The target is single-stranded DNA-binding protein from Bacillota.

Target sequence: MNLVAFVGNIVEPPKLRESAMGNKFAVMEINVRRAFPNSEGVYEVDTLAVTLWKGIAQTTSEVAQKGDTVAVKGRIQSHTFEGNDGQQHRSYDIIAEYVSLIQKEGQS

Starting minibinder: SPAQDAEDDRVLTRYWEKAVRLMKEELRAGGSPVVLAERLIREFSKEIKSPTVFRAMRAILIALGRTAEAND

Co-folded model of the target and the binder:
């Protein structure tokens, strides 16, 4: 099983783009608050970059606004590349499979 | 097996869609996301046969309840 799931707030509306193959895509950053506070009682926030493809990218870019609460179900994907230092590096991408707008900013 | 992984993903996706829909309805009605999440965990424990799928959905429901509540 390869699963990531999280709920958070959109940093900025994703900008729809097109790949060289003609596929729609976007990268959406989401602020995700940690479930447990640190030793000072502060709930730290992680900013996660999520790759959206095709219909998910199209629909999300049309409706998503800064600060909206969104739920994401997806997978993590790795790739290897050679850096400027000649060393191999591994990077990870979060690929969205489902994105749902849970609540608009300011609603409760 | 690939066939089992595909079935697990279909089941997980079905319960994911239900959980998200009910959470959106709960927030619009002014209810408690944490209370709904706890109720859904109990209901899904009876319906989902795969321990792997249930454990994933339990984690998802906890995240939905805590993060949605925090935005209030």
């Amino acid at each position: 099983m390869n699963l990531v799931a999280f709920v958070g707030n959109i940093v900025e509306p994703p900008k729809l783009r097109e790949s060289a193959m003609g596929n729609k895509f976007a990268v959406m950053e989401i602020n995700v608050r940690r479930a447990f506070p640190n030793s000072e009682g502060v709930y730290e926030v992680d900013t996660l970059a999520v790759t959206l493809w095709k219909g998910i990218a199209q629909t999300t870019s049309e409706v998503a606004q800064k600060g909206d609460t969104v739920a994401v179900k997806g997978r993590i994907q790795s790739h290897t590349f050679e850096g400027n230092d000649g060393q191999q590096h591994r990077s990870y991408d979060i690929i969205a499979e489902y994105v749902s707008l849970i609540q608009k900013e300011g609603q409760s | 097996s690939p066939a089992q992984d595909a079935e697990d993903d279909r089941v997980l996706t079905r319960y994911w869609e239900k959980a998200v829909r009910l959470m959106k309805e709960e927030l619009r009605a002014g209810g408690s996301p944490v209370v709904l999440a706890e109720r859904l965990i109990r209901e899904f424990s009876k319906e989902i046969k795969s321990p792997t799928v249930f454990r994933a959905m339990r984690a998802i429901l906890i995240a939905l309840g805590r993060t949605a509540e925090a935005n209030d």

All structures and binding effects described here were computed, and none was measured.

## Mutant 1

The starting binder, the first template, received L to E at position 27 and I to L at position 60. L27, in helix 1, had grazed target I102, Q103 and S108; I60, in helix 3, had rested on target A5. The predicted effect was strongly negative. No reliable complex emerged, so neither mutation could be singled out.

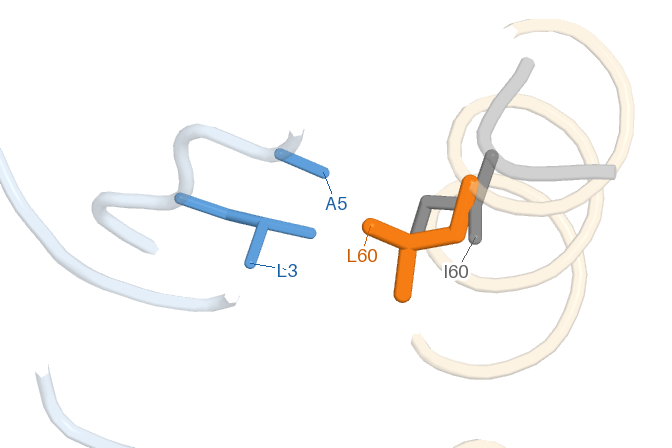
I to L at position 60 near target L3 and A5, with the old side chain gray, the new one orange and target residues blue. Throughout, dashed lines are the polar contacts of just the one model drawn; the text goes by what most predictions agree on, which may be fewer bonds.

## Mutant 2

I to F at position 60 changed only the residue over target A5. This was predicted to improve binding greatly, and the mutant became the template. F60 reached target A71, binder T67 gained target G8, and binder N71 met target Q103 and hydrogen-bonded to the target's K104 backbone. Alanines leave room above a strand, which the ring probably filled better.

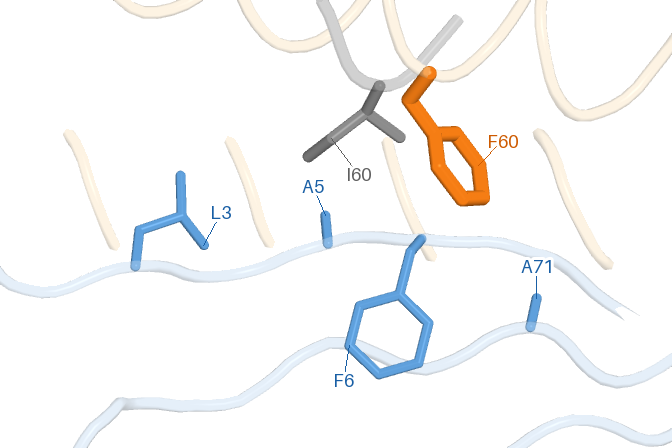
I to F at position 60, with target L3, A5, F6 and A71.

## Mutant 3

Helix 1 took W to I at position 16 and V to H at position 20. W16 had covered target A71, V72, K73 and Y98, and V20 target S100 and I102. Predicted binding was severely impaired, with no dependable placement of the binder. Losing the broad ring, putting a polar group against target I102, or both could have been responsible.

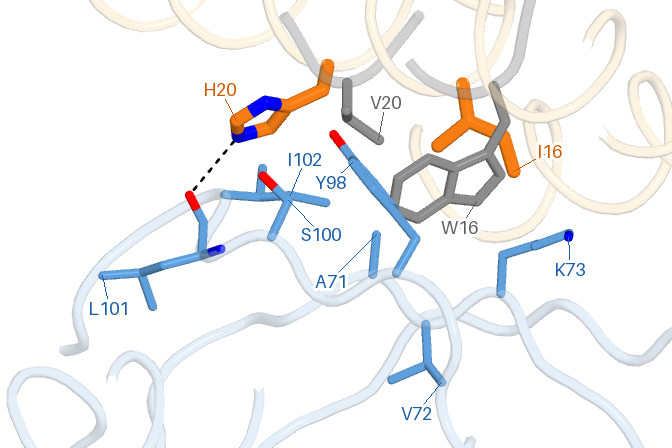
W to I at position 16 and V to H at position 20, with target A71, K73, Y98 and I102.

## Mutant 4

D to N at position 5 came with K to Q at position 24. D5 had hydrogen-bonded to the backbone of target M1, and K24 had lain against target I102. The predicted effect was negative. N5 only brushed target M1, while Q24 kept its packing and hydrogen-bonded to target S100 and the L101 backbone. The loss at M1 may have outweighed those gains.

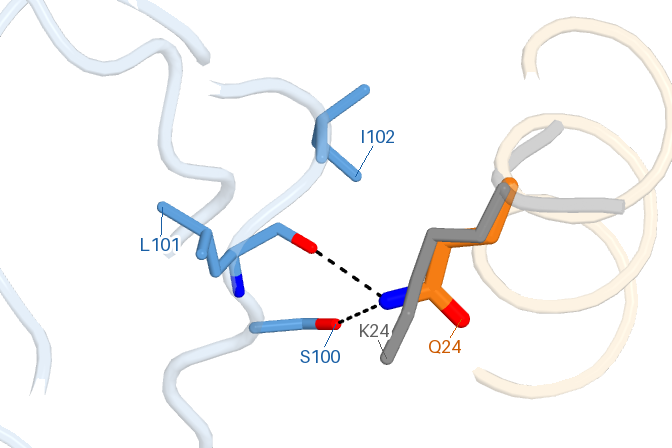
K to Q at position 24, with target S100, L101 and I102.

## Mutant 5

K to E at position 24 reversed the charge beside target I102. It was predicted to impair binding. E24 still touched I102, but binder V20 and L64 both lost it, suggesting that the carboxylate unsettled the surrounding hydrophobic packing.

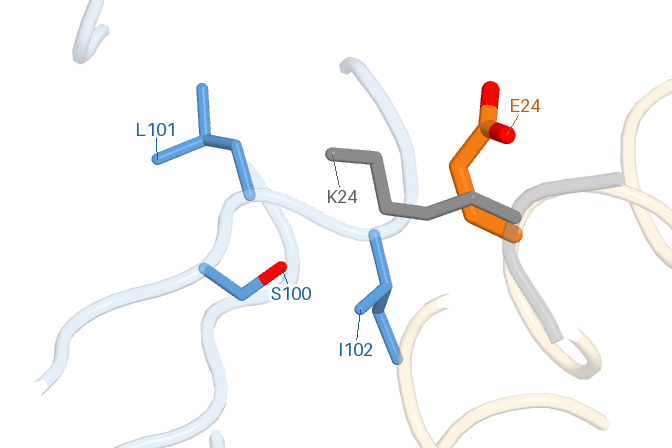
K to E at position 24, with target S100, L101 and I102.

## Mutant 6

This mutant combined D to P at position 5, the partner of target M1, with A to E at position 56, which had no lasting contact. The predicted effect was negative. P5 scarcely reached target M1, and E56 lay against target L3. A lost hydrogen bond, proline in a helix and a charge against leucine were all plausible costs.

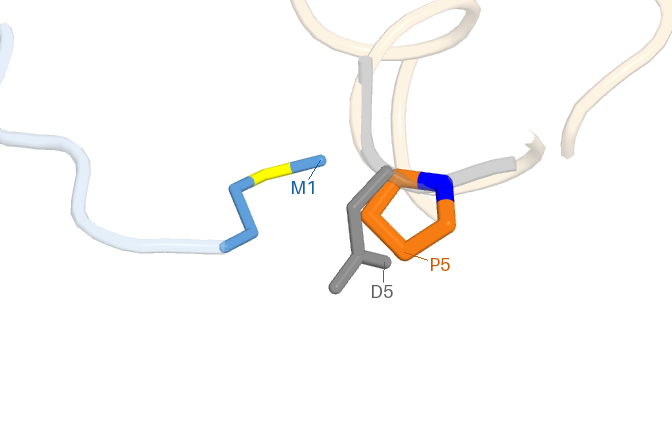
D to P at position 5, beside target M1.

## Mutant 7

T to Y at position 13 accompanied L to R at position 64. T13 had hydrogen-bonded to target K73 and touched target Y98; L64 had leaned on target I102. The pair was predicted to impair binding severely, and no convincing complex formed. Tyrosine may have crowded a small site, or arginine may have suited its hydrophobic neighbor poorly.

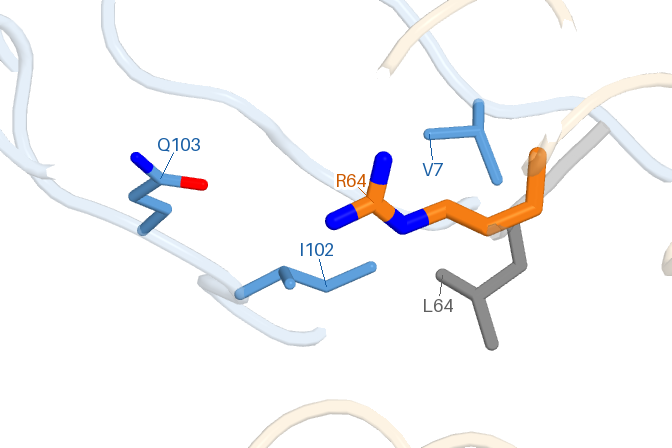
L to R at position 64, with target V7, I102 and Q103.

## Mutant 8

W to F at position 16 shrank the ring over target A71, V72, K73 and Y98. The predicted effect was negative. F16 kept those partners, but binder V20 lost target S100 and I102, and binder L64 also lost I102. In this template, the larger ring probably helped seat the neighboring side chains.

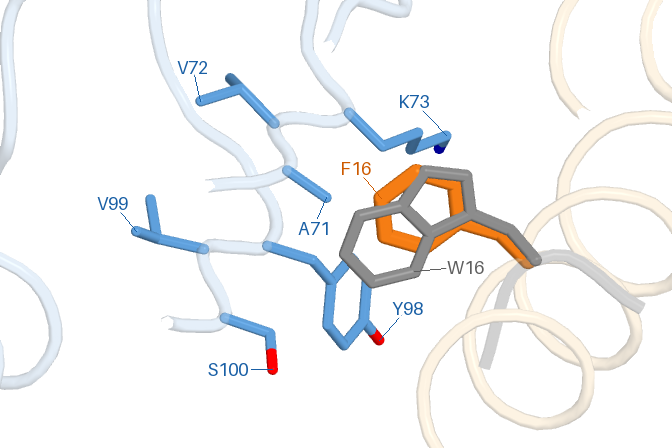
W to F at position 16, with target A71, V72, K73 and Y98.

## Mutant 9

T to Y at position 13 was now paired with L to H at position 27. T13 had contacted target K73 and Y98, and L27 target Q103. A large negative effect was predicted, without a trustworthy bound structure. Sharing tyrosine with mutant 7 made bulk at position 13 the likelier cause, though it was never tested alone.

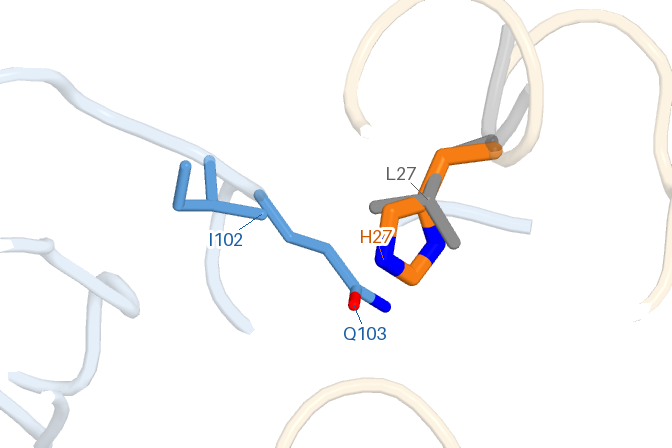
L to H at position 27, with target I102 and Q103.

## Mutant 10

The mutations were T to D at position 13, beside target K73 and Y98, and T to L at position 67, over target V7 and G8. Predicted binding was greatly impaired. D13 made a salt bridge with target K73 and a hydrogen bond to Y98, but binder D9 lost its own bridge to that lysine. L67 shifted to target T69, which lost its hydrogen bond with binder N71. Each new residue seemed to displace an existing interaction.

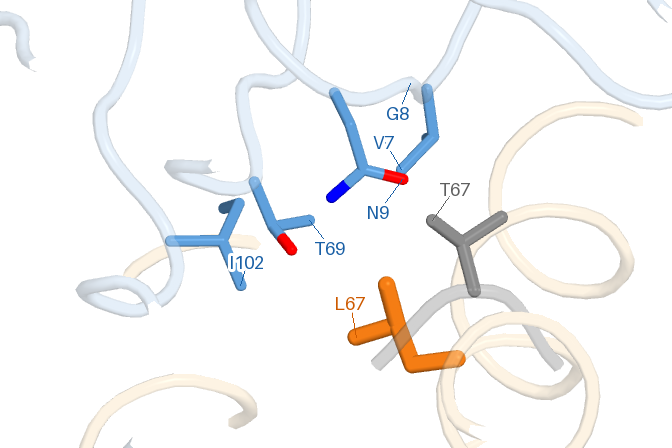
T to L at position 67, with target V7, G8 and T69.

## Mutant 11

W to V at position 16 was combined with D to I at position 72. W16 had spanned target A71 to K73 and Y98; the terminal D72 had touched target S108. The predicted effect was strongly negative. V16 retained only target Y98, its helix 1 neighbors lost packing, and I72 found no stable partner. Valine was probably too small to span the strands.

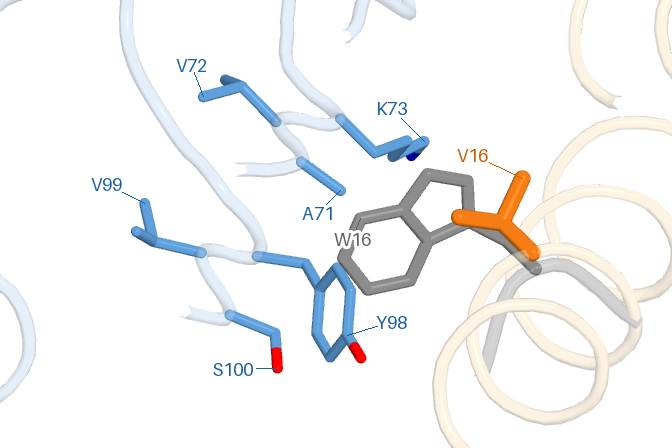
W to V at position 16, with target A71, V72, K73 and Y98.

## Mutant 12

Next came E to L at position 17 and D to Q at position 72. E17 had skimmed target Y98, and D72 had rested on target S108. The predicted effect was positive, and both mutations entered the template. L17 packed against Y98, while Q72 kept S108. Leucine on the aromatic ring was the more visible explanation, although removing either negative charge might have helped.

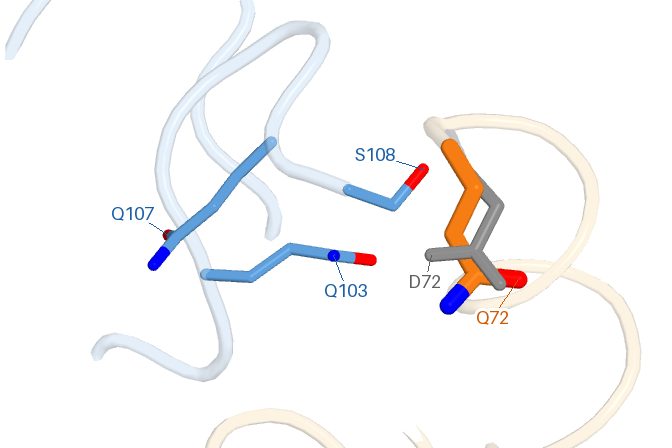
D to Q at position 72, with target Q103, Q107 and S108.

## Mutant 13

D to E at position 5 and L to F at position 64 enlarged the residues touching target M1 and I102, respectively. Together they were predicted to impair binding. E5 lost the hydrogen bond to M1. F64 added target V7, but binder F60 moved from target A71 to F6, and binder V20 lost its packing. Either the longer acid or crowding by the new ring could have been the cost.

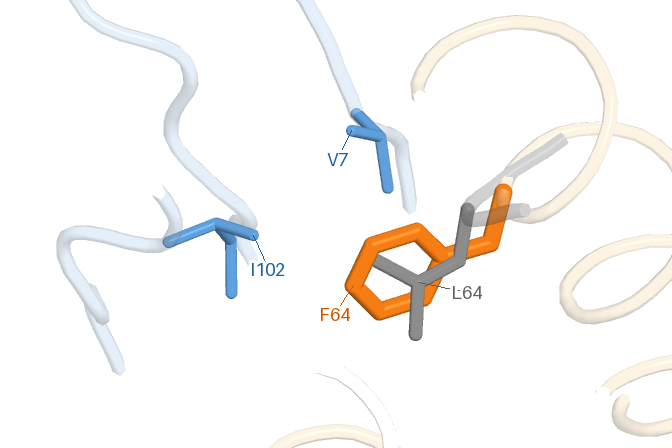
L to F at position 64, with target V7 and I102.

## Mutant 14

This mutant carried T to S at position 13, against target K73 and Y98, and L to M at position 64, against target I102. The predicted effect was negative. S13 kept the hydrogen bond and the Y98 contact but no longer packed against K73. M64 added target V7, while binder V20 lost I102. Threonine's methyl group or leucine's branched shape may have given a closer fit.

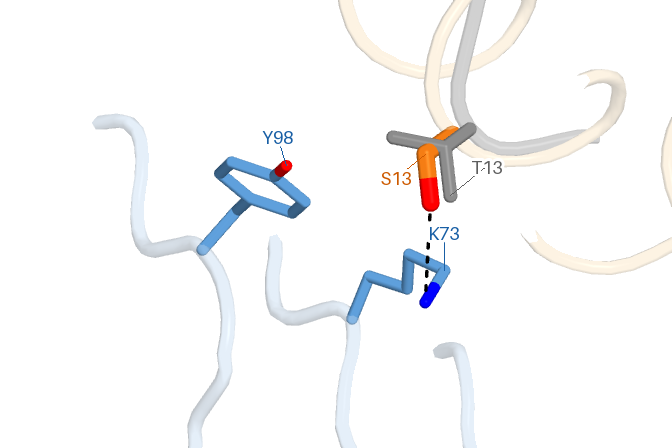
T to S at position 13, with target K73 and Y98.

## Mutant 15

D to Y at position 5 and L to A at position 17 altered the partners of target M1 and Y98, respectively. Predicted binding was impaired. Y5 touched M1 without the backbone hydrogen bond, and A17 had no persistent contact. Both losses probably mattered, but their shares could not be separated.

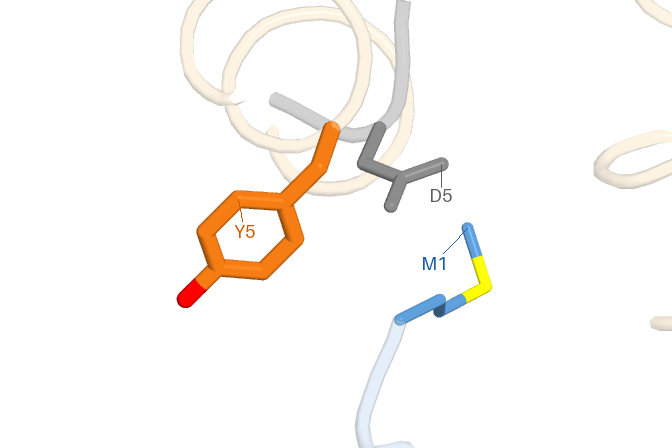
D to Y at position 5, beside target M1.

## Mutant 16

L to F at position 12 came with T to K at position 67. L12 had touched target L3 and K73, and T67 target V7 and G8. The pair was predicted to improve binding and was carried into the template. Both positions kept their partners, while F12 added target A5 and K67 hydrogen-bonded to target N9. Greater reach at either site apparently outweighed the loss of binder D8's contact with target M1.

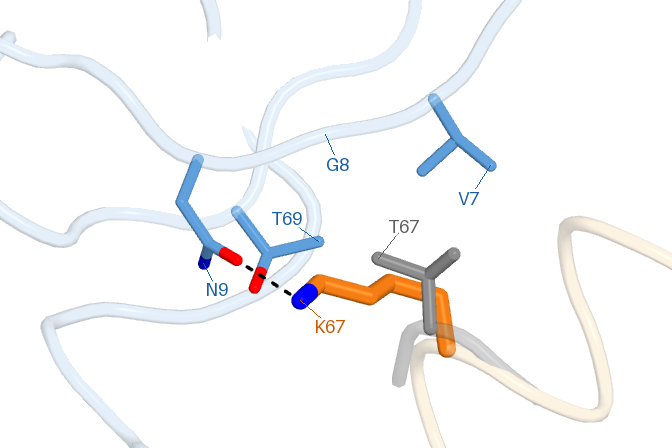
T to K at position 67, with target V7, G8, N9 and T69.

## Mutant 17

W to F at position 16 returned, with E to R at position 43 in helix 2. W16 still covered target A71, V72, K73 and Y98; E43 had no regular partner. Predicted binding was essentially unchanged, and the template was kept. F16 lost target Y98, binder K24 lost its hydrogen bond to target S100, and R43 stayed unengaged. Unlike in mutant 8, binder V20 and L64 held their packing, perhaps because this template accommodated the smaller ring, though R43 could have contributed.

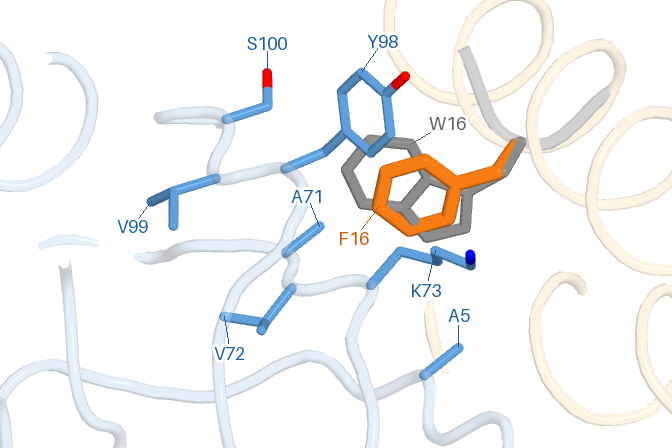
W to F at position 16, with target A5, A71, V72, K73 and Y98.

## Mutant 18

K to N at position 24 replaced a side chain that had hydrogen-bonded to target S100 and lain along I102. The predicted effect was about neutral, so the template kept lysine. N24 hydrogen-bonded to the target backbone at L101 and Q103, and binder L27 and R28 gained target K104, while binder N71 lost its bond to Q103. The gains and losses seemed to cancel.

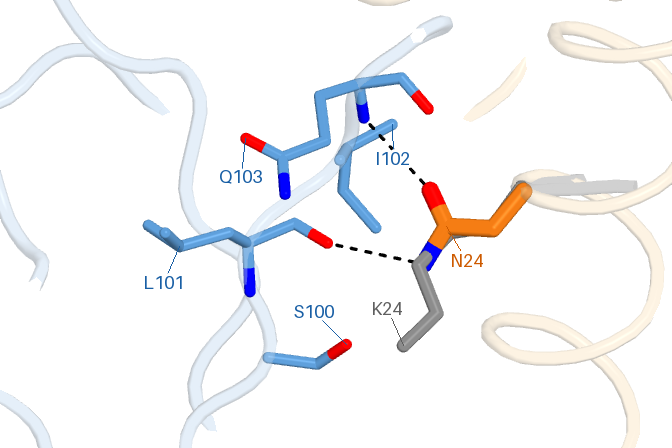
K to N at position 24, with target S100, L101, I102 and Q103.

## Mutant 19

F to K at position 12 was paired with A to N at position 70. F12 had covered target L3, A5 and K73; A70 had no sustained contact. The predicted effect was strongly negative. K12 touched only target M1 and L3, and N70 just grazed target R33. Losing the ring and bringing a positive charge near target K73 seemed the likeliest causes.

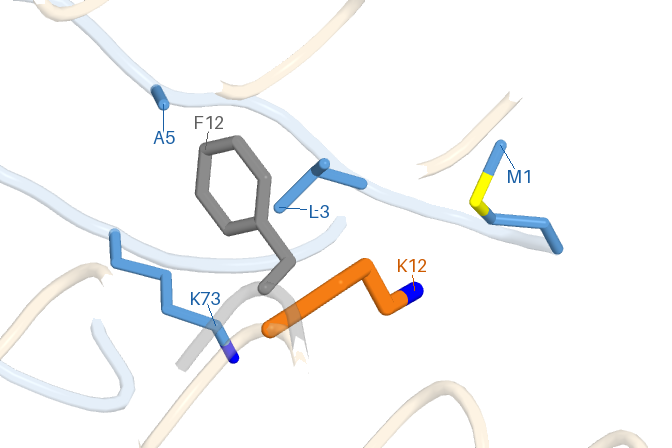
F to K at position 12, with target M1, L3, A5 and K73.

## The best design

Mutant 16 ranked highest, with predicted binding far better than the start's. It carried L to F at position 12, E to L at position 17, I to F at position 60, T to K at position 67 and D to Q at position 72.

Final sequence: SPAQDAEDDRVFTRYWLKAVRLMKEELRAGGSPVVLAERLIREFSKEIKSPTVFRAMRAFLIALGRKAEANQ

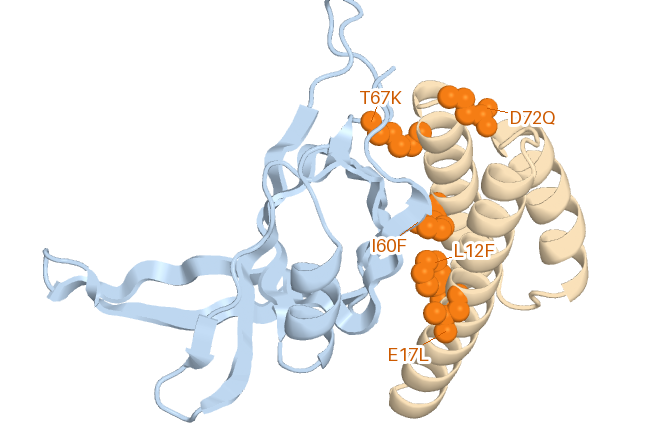
The final complex, with the target pale blue, the binder pale orange and side chains that differ from the start as orange spheres.

## What this target wants

The predictions favored hydrophobic cover of the target's strands by binder helices 1 and 3. Aromatic rings suited positions 12, 16 and 60, around target A5 and A71, with F60 the only mutation to give a gain on its own. Tryptophan was the safer ring at position 16. Aliphatic residues completed the patch: binder L17 on target Y98, and binder V20 and L64 on target I102.

Around this patch, the favored design placed polar groups of suitable reach: binder D5 at the target M1 backbone, binder D9 and T13 at target K73, binder K67 at target N9, and binder N71 at target T69 and Q103. Position 24 accepted lysine or asparagine.

The predictions argued against glutamate at position 24 and, from paired mutations only, against nonaromatic residues at 16, positive charge at 12 or 64, and replacing binder D5 or T13. Added contacts were most favorable when the salt bridge to target K73 and the packing around target I102 stayed intact.